# A nanobody against NADH-quinone oxidoreductase subunit C

How do you grip a surface where charged side chains, greasy patches and bare backbone lie side by side? Each calls for different chemistry, and a few loops must supply it all. That is the problem posed by this largely helical site on NADH-quinone oxidoreductase subunit C from a Nitrososphaeria archaeon.

The target: MNEDEIITSLKNRFGERVHNSKIAKPRRVYVEVDASIIREALSYMRGSLGFDHLSTITGLDSEERIELIYHIVCGNSIVVSMKTNVLKTNPKIGSISDIYVTAELYEREVYDLLGVRFEEHPNLSRLILPEDWPENLHPLRKEATLEQIKSRLSMNGDGINERFND

The starting nanobody: QVQLVESGGGLVQPRGSLRLSCAASGFTFSEARVSWYRQAPGKEREMVSTIIAPLNSKNYSDSVKGRFTISRDNAKNTVYLHMNSLKPEDTAVYYCNAAVGLRDPWGQGTQVTVSS

Structure prediction before any mutation:
């Protein structure tokens, strides 16, 4: 199984919902899919093509959208980076923790830091940030500058400011 | 109901041949990753051969390369293992496994015995 066969297989299975595929370098495939098919596409990759390992989920704020990149591996050989995105104003997508059990913690990290809600996640709760962190303040979003975080912490009047001040 | 049924096992002389069949019901092999495994008495189950149906990609363990061939017949929804040049070391229960999406069914196994 080589990189071109993987891309061709995805395009044959999912059609125009697969975009911007490329072989970035040997054994590294990048592909973009519509958010609506992310669960079905990852199920196909794991079950049919043998991408049994999820290395991580990367989140990135790209202004109007939050980009999500699922990094999956077949053996120790081929890495596929499957990218999708959601609207930042309605940042929700189906959880894939039933497809890759390790996604449970990765999705909690993205929820915590970027505010993406993973529908049907078994326990979508805060993982990284302190329990008393302001609700809806997601530090990896572009609008969450250091200055704005300090302002929100000051408005709450609690001990959060001490954690950001030396 | 998803089921796999293996057949075609039996007793065979050394250097003989057998064809094992794995028939699926409740799903189709067209998107499946189908594997043959075997387990000899007192040993762990080991992979023998795999076919990735969407890619028509085939893989074999070193111990069976050049002697065994995996194939499929989509019309019969069946995967075959063609075993040639059989050795006493090939004696085992042979299992079929299929992966499609989140499903990973196993068959009940079929005994292959190669007389010494």

Every structure and outcome here is a computed forecast, with nothing measured at the bench. Numbering runs sequentially along each chain, without an antibody scheme. A script chooses the replacements, and each mutant is made from and compared with the best design so far, the reference.

At the start, the binder's CDR1 offers Glu31 to target Arg13 and Arg33 to target Gly47 and Asp52. In CDR2, Pro54 rests on target Tyr44, and Leu55 on Met1, Glu5 and Leu49. In CDR3, Ala99 meets target Gly47 and Leu102 meets target Ile99.

## The charged residues of CDR1

What change in affinity follows from E31D+R103E+D104G? Predicted affinity falls, and no reliable pose emerges. Binder Glu31 makes a salt bridge with target Arg13 and a backbone hydrogen bond to Ser48. Aspartate, one carbon shorter, may struggle to reach the arginine. Binder positions 103 and 104 have no stable contacts to lose, but could influence the shape of CDR3.

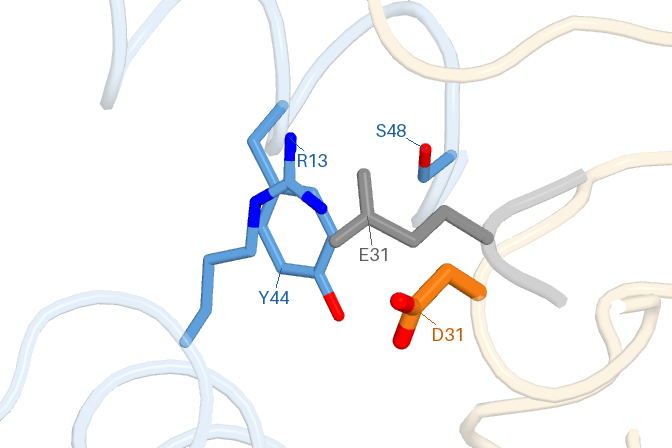
E31D near target Arg13, Tyr44 and Ser48, with the old side chain gray, the new one orange and target residues blue. Only one of the repeated predictions is pictured each time, with dashes for its possible hydrogen bonds; the text goes by what most predictions agree on, which may be fewer bonds.

Might R33Y+L55I+G101N bind more poorly? No, predicted binding is similar, but the nanobody sits elsewhere. Its Tyr33 lies against target Leu113 and Leu140, Ile55 against Trp133 and Ile149, and Asn101 finds no lasting partner. Tyrosine cannot reproduce arginine's salt bridge to target Asp52, which may encourage the move to a greasier patch. The reference stays.

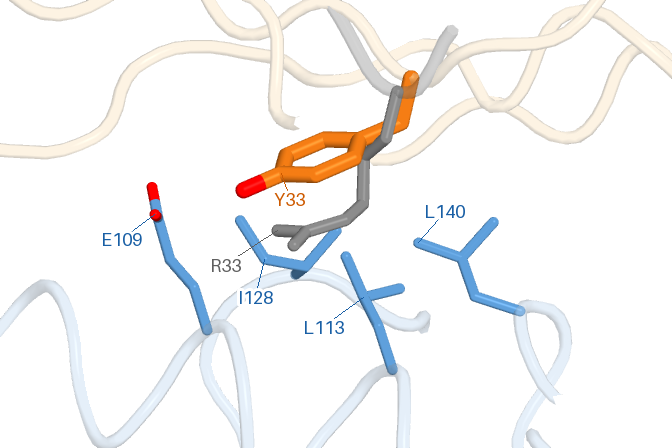
R33Y near target Leu113 and Leu140, with the old binder laid onto the new pose.

Is R33K+G101S+L102I enhancing, neutral or detrimental? It is predicted to be detrimental, with no dependable placement. Binder Arg33 hydrogen-bonds to the backbone of target Gly47 and lies along Ser48 and Gly50. Lysine keeps the charge but lacks the flat guanidinium group, so shape may matter. Ser101 also stiffens the loop, and Ile102 reshapes the side chain facing target Ile99.

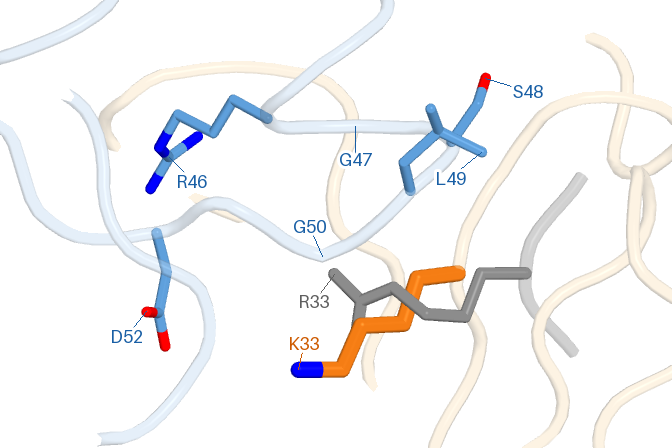
R33K beside target Gly47, Ser48, Gly50 and Asp52.

## CDR3 and its neighbours

How would L55I+V100F+G101F change the interaction? It is predicted to strengthen it greatly, and this mutant becomes the reference. Binder Gly101 only grazes the target, whereas Phe101 settles against Glu40, Ser43 and Tyr44. Phe100 makes only glancing contact, and Ile55 loses target Leu49. The ring at 101, covering previously unused surface, is the likeliest cause, though it is not tested alone.

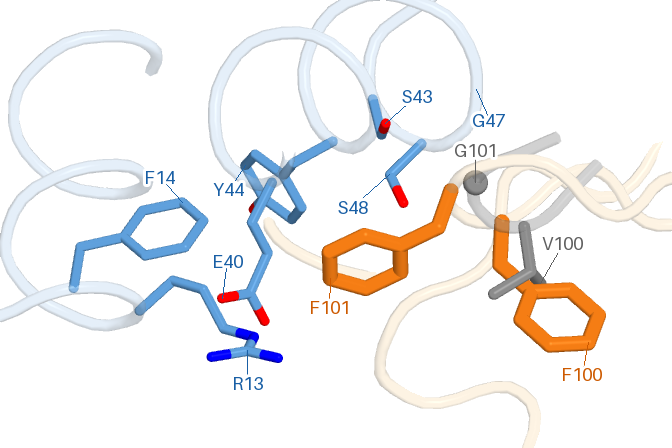
G101F and V100F near target Glu40, Ser43, Tyr44, Gly47 and Ser48.

Suppose we introduce S57Y+F101M+L102S: what happens to binding? Predicted binding drops sharply, and the pose becomes uncertain. Flexible methionine replaces the binder's ring at 101, and serine removes the leucine lying on target Ser43 and Ile99. Tyr57 puts bulk where serine hydrogen-bonds to the backbone of target Met1. Any of these could contribute.

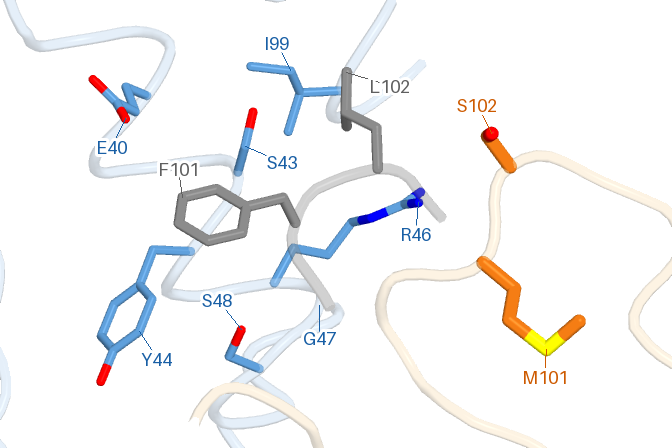
F101M and L102S near target Ser43, Tyr44 and Ile99, with the mutant laid onto the earlier pose.

What does A99R+F100D+F101G do to affinity? Predicted affinity falls steeply, with no convincing pose. Binder Ala99 sits against target Gly47, where arginine may be too large. Asp100 adds a charge nearby, and Gly101 gives up the ring's contact with target Tyr44.

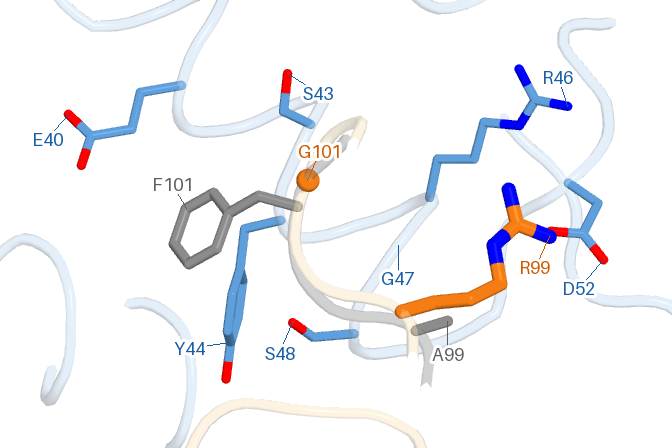
F101G and A99R near target Ser43, Tyr44, Gly47 and Asp52.

Should we expect I55L+F101G+R103G to bind more poorly? Yes, much poorer binding is expected, and the model settles on no arrangement. Leu55 is the binder's original residue, and Arg103 has no stable partner. Suspicion therefore falls on losing Phe101, although two new glycines could also loosen CDR3.

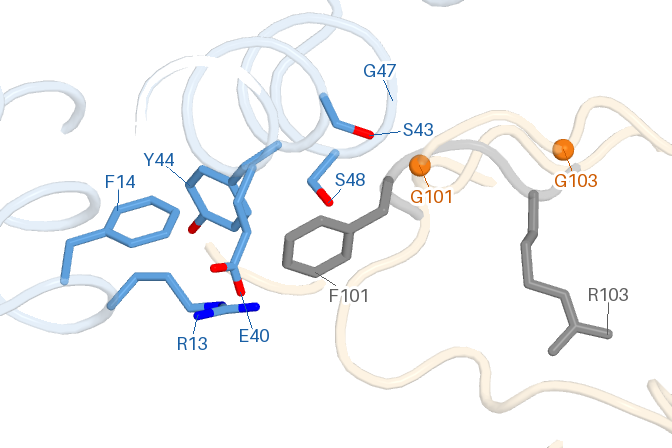
F101G and R103G, shown with target Glu40, Ser43 and Tyr44.

## The loops along the target's helices

Does F29I+I55L help, harm or make no difference? It is predicted to help, and is carried forward. Binder Ile55 reaches target Met1 and Glu5, while Leu55 adds Ile6 and Leu49. Branching farther from the backbone may let leucine fit this nonpolar patch better. Phe101 also gains target Arg13 as Glu31 stops packing against it. Neither residue at binder position 29 holds a contact, though an indirect effect is possible.

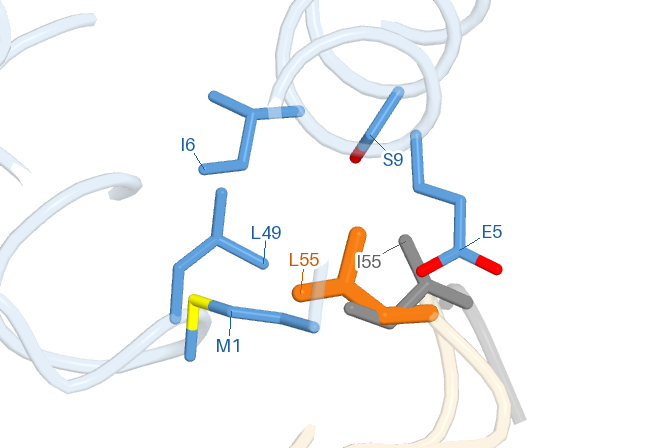
I55L among target Met1, Glu5, Ile6, Ser9 and Leu49.

How would P54V+A99H+F101Y alter the interaction? It should weaken it greatly. Binder Phe101 lies against target Arg13, Glu40, Ser43 and Tyr44, with a backbone hydrogen bond to Ser48. Tyr101 keeps only Ser43, perhaps because its hydroxyl does not fit. Val54 merely brushes Tyr44 and Leu49, on which proline rests. His99 retains target Gly47, but binder Leu102 loses Ser43.

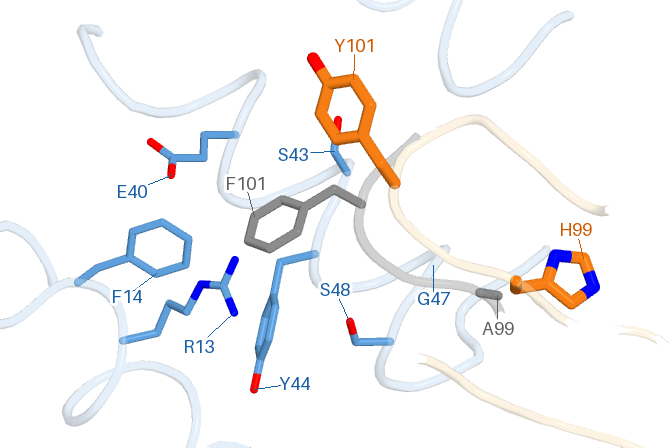
F101Y and A99H near target Arg13, Ser43, Tyr44 and Gly47.

What happens if we make A53V+A99G+F101G? Predicted binding decreases. Both binder glycines only skim the target, probably lacking the bulk to fill the vacated space, and Val53 has no steady partner. Binder Ile52 gains target Met1, but Arg33 loses its salt bridge, Pro54 loses Leu49 and Leu102 loses Ser43.

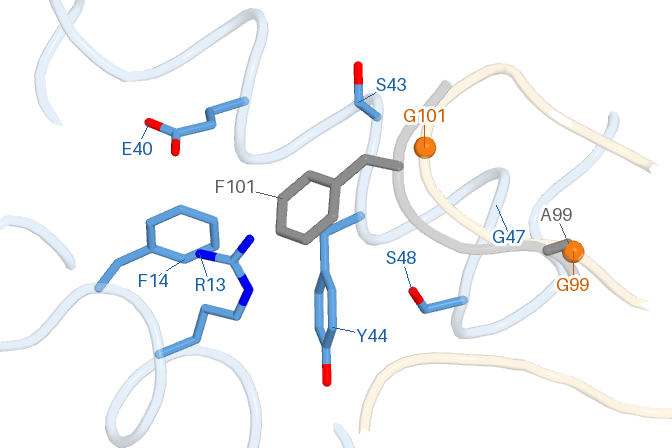
F101G and A99G near target Ser43, Tyr44, Gly47 and Ser48.

Which way does affinity move with A32K+I52V+F101W? Predicted affinity falls a long way, leaving no trustworthy pose. Tryptophan may be too broad for the space that binder Phe101 occupies. However, Lys32 also puts a long, charged chain near target Ser48, and Val52 shortens a side chain resting on target Leu49.

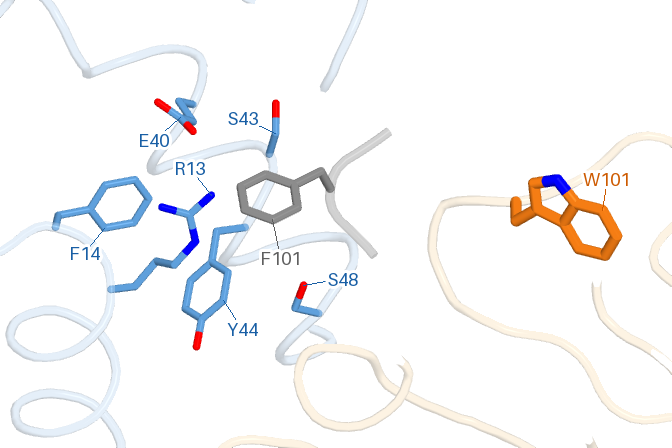
F101W near target Arg13, Phe14, Glu40 and Tyr44, with the mutant laid onto the earlier pose.

Might F100P+F101G be a poorer binder? Yes, a far poorer one is expected, without a definite pose. Binder Phe100 hardly meets the target, but proline constrains the backbone just as glycine removes the neighbouring ring. CDR3 plausibly loses both its shape and its main contact.

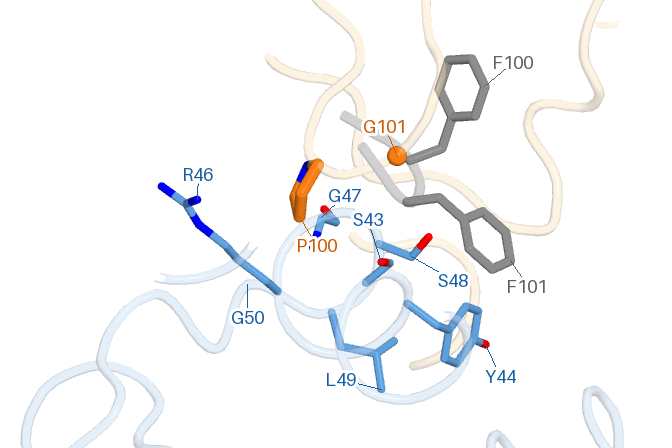
F101G and F100P near target Ser43, Tyr44, Gly47 and Ser48, with the mutant laid onto the earlier pose.

## Around the target's amino terminus

Is S57D+F100E favorable, neutral or detrimental? Strongly detrimental, by prediction, and no clear pose survives. Binder Ser57 only grazes target Met1, and Phe100 only grazes Gly47 and Ser48, so lost contacts explain little. The new carboxylates may be costly to bury, or be repelled by acidic target residues such as Glu5 and Glu40.

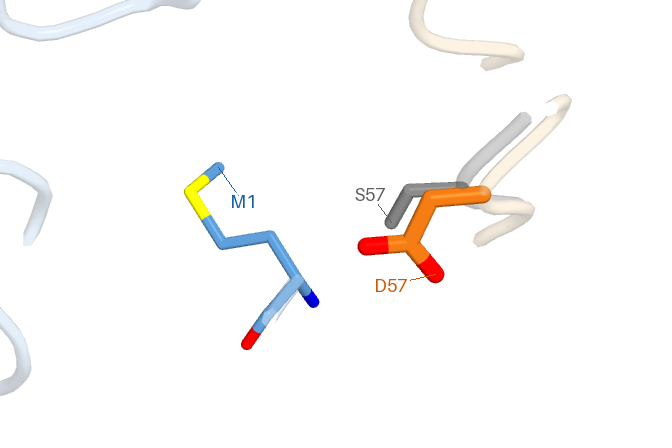
S57D beside target Met1, with the mutant laid onto the earlier pose.

How would A53V+S57N+K58T affect the interaction? It is predicted to strengthen it, giving a new reference. Binder Asn57 lies against target Met1 more fully than serine does, perhaps through its extra length. Positions 53 and 58 hold no contacts before or after, so their share is unexplained. Binder Arg33 loses its salt bridge to target Asp52, which suggests that this pairing is dispensable.

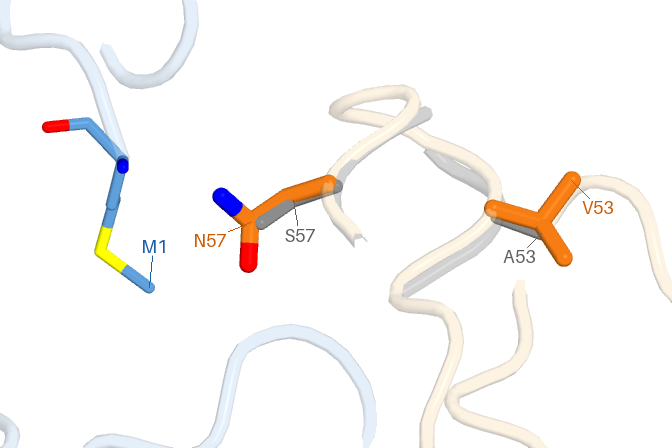
S57N and A53V, shown with target Met1.

And if we introduce N57R+F101G+R103Q? Predicted binding decreases. Binder Arg57 keeps target Met1 and adds a salt bridge to Glu5, while Gln103 stays clear of the interface. But Gly101 scarcely reaches the surface, binder Ile52 and Pro54 lose target Leu49, and Leu55 loses Ile6. An added ion pair apparently cannot repay so much lost packing.

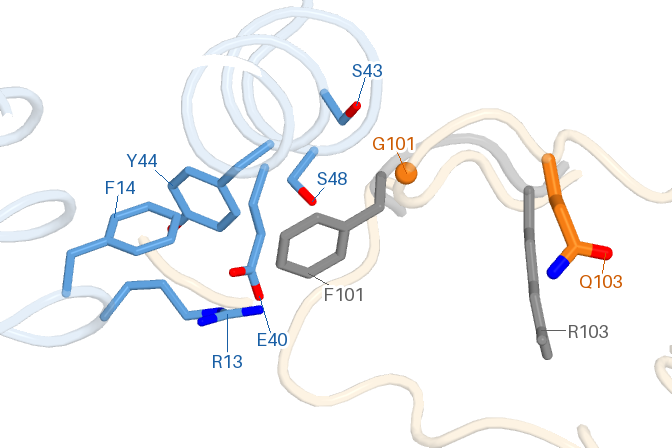
F101G and R103Q, shown with target Arg13, Glu40, Ser43 and Tyr44.

## The surface from Tyr44 to Gly50

What becomes of affinity with R33S+A99K+L102K? Predicted affinity falls heavily, and no credible pose remains. Binder Ser33 is probably too short to reach the backbone of target Gly47. The lysines put charges where Ala99 and Leu102 make close nonpolar contacts with target Gly47 and Ile99.

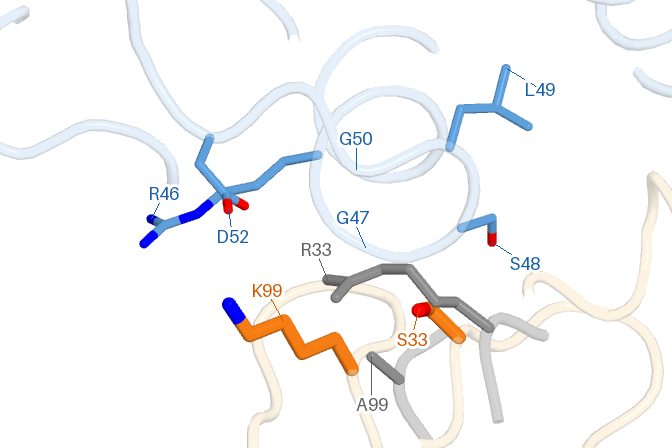
R33S and A99K near target Gly47, Ser48, Gly50 and Asp52.

Might P54R+N57L+L102N bind less well? Yes, much weaker binding is expected, in a different pose. Binder Arg54 hydrogen-bonds to the backbones of target Pro139 and Ala144, Leu57 meets Pro130 and Arg163, and Asn102 skims Leu60, Asp61 and Ser62. Making positions 54 and 102 polar may spoil their fit against target Tyr44, Leu49 and Ile99.

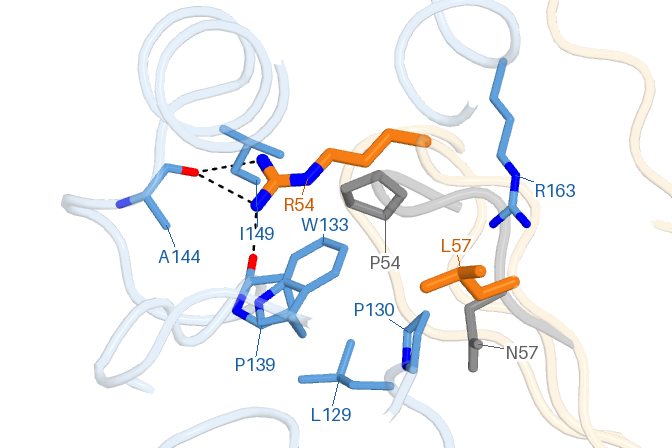
P54R and N57L near target Pro130, Pro139, Ala144 and Arg163, with the old binder laid onto the new pose.

Would you class R33N+F101L as enhancing, neutral or detrimental? The prediction is strongly detrimental, with the pose unresolved. Asparagine lacks the reach of binder Arg33 toward target Gly47, and leucine lacks the flat face that Phe101 presents to the target. Either loss could be responsible.

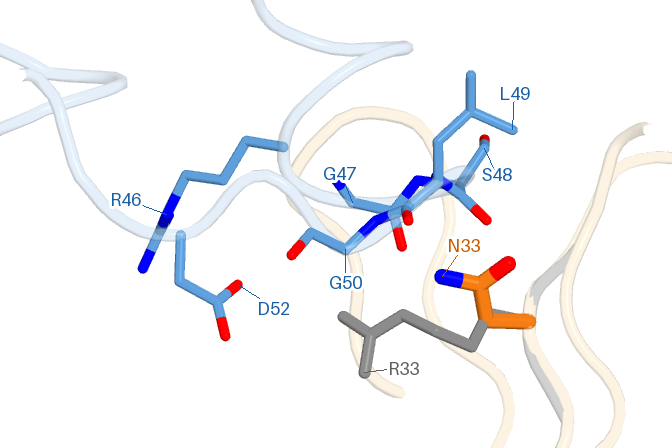
R33N near target Gly47, Ser48 and Gly50, with the mutant laid onto the earlier pose.

## What this target wants

The best design carries F29I+A53V+S57N+K58T+V100F+G101F, with Leu55 restored. It has a confidently modelled interface and is predicted to bind far better than the start.

Its sequence: QVQLVESGGGLVQPRGSLRLSCAASGFTISEARVSWYRQAPGKEREMVSTIIVPLNNTNYSDSVKGRFTISRDNAKNTVYLHMNSLKPEDTAVYYCNAAFFLRDPWGQGTQVTVSS

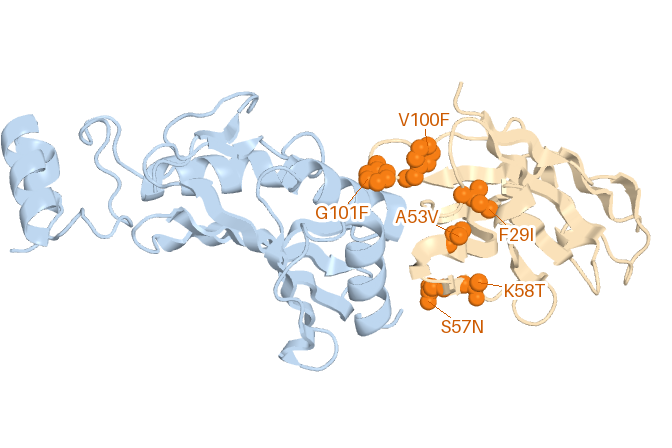
The final complex, with the target pale blue, the binder pale orange and side chains that differ from the start as orange spheres.

The predictions favor phenylalanine at binder position 101, against target Arg13, Glu40, Ser43 and Tyr44. Every mutant that removes it fares worse, even with another aromatic, though each carries other replacements too.

Around it, they favor nonpolar packing from the binder: Ile52, Pro54 and Leu55 around target Leu49, a small Ala99 against Gly47, and Leu102 against Ser43 and Ile99. For polar contacts, they favor Glu31 paired with target Arg13 and Arg33 reaching the Gly47 backbone, with a neutral Asn57 resting on Met1.

They argue against acids at binder positions 57 and 100, bulk or charge at 99, polar side chains at 54 and 102, and giving up Arg33 at this site. Above all, they favor keeping the packed surface intact over trading it for a salt bridge.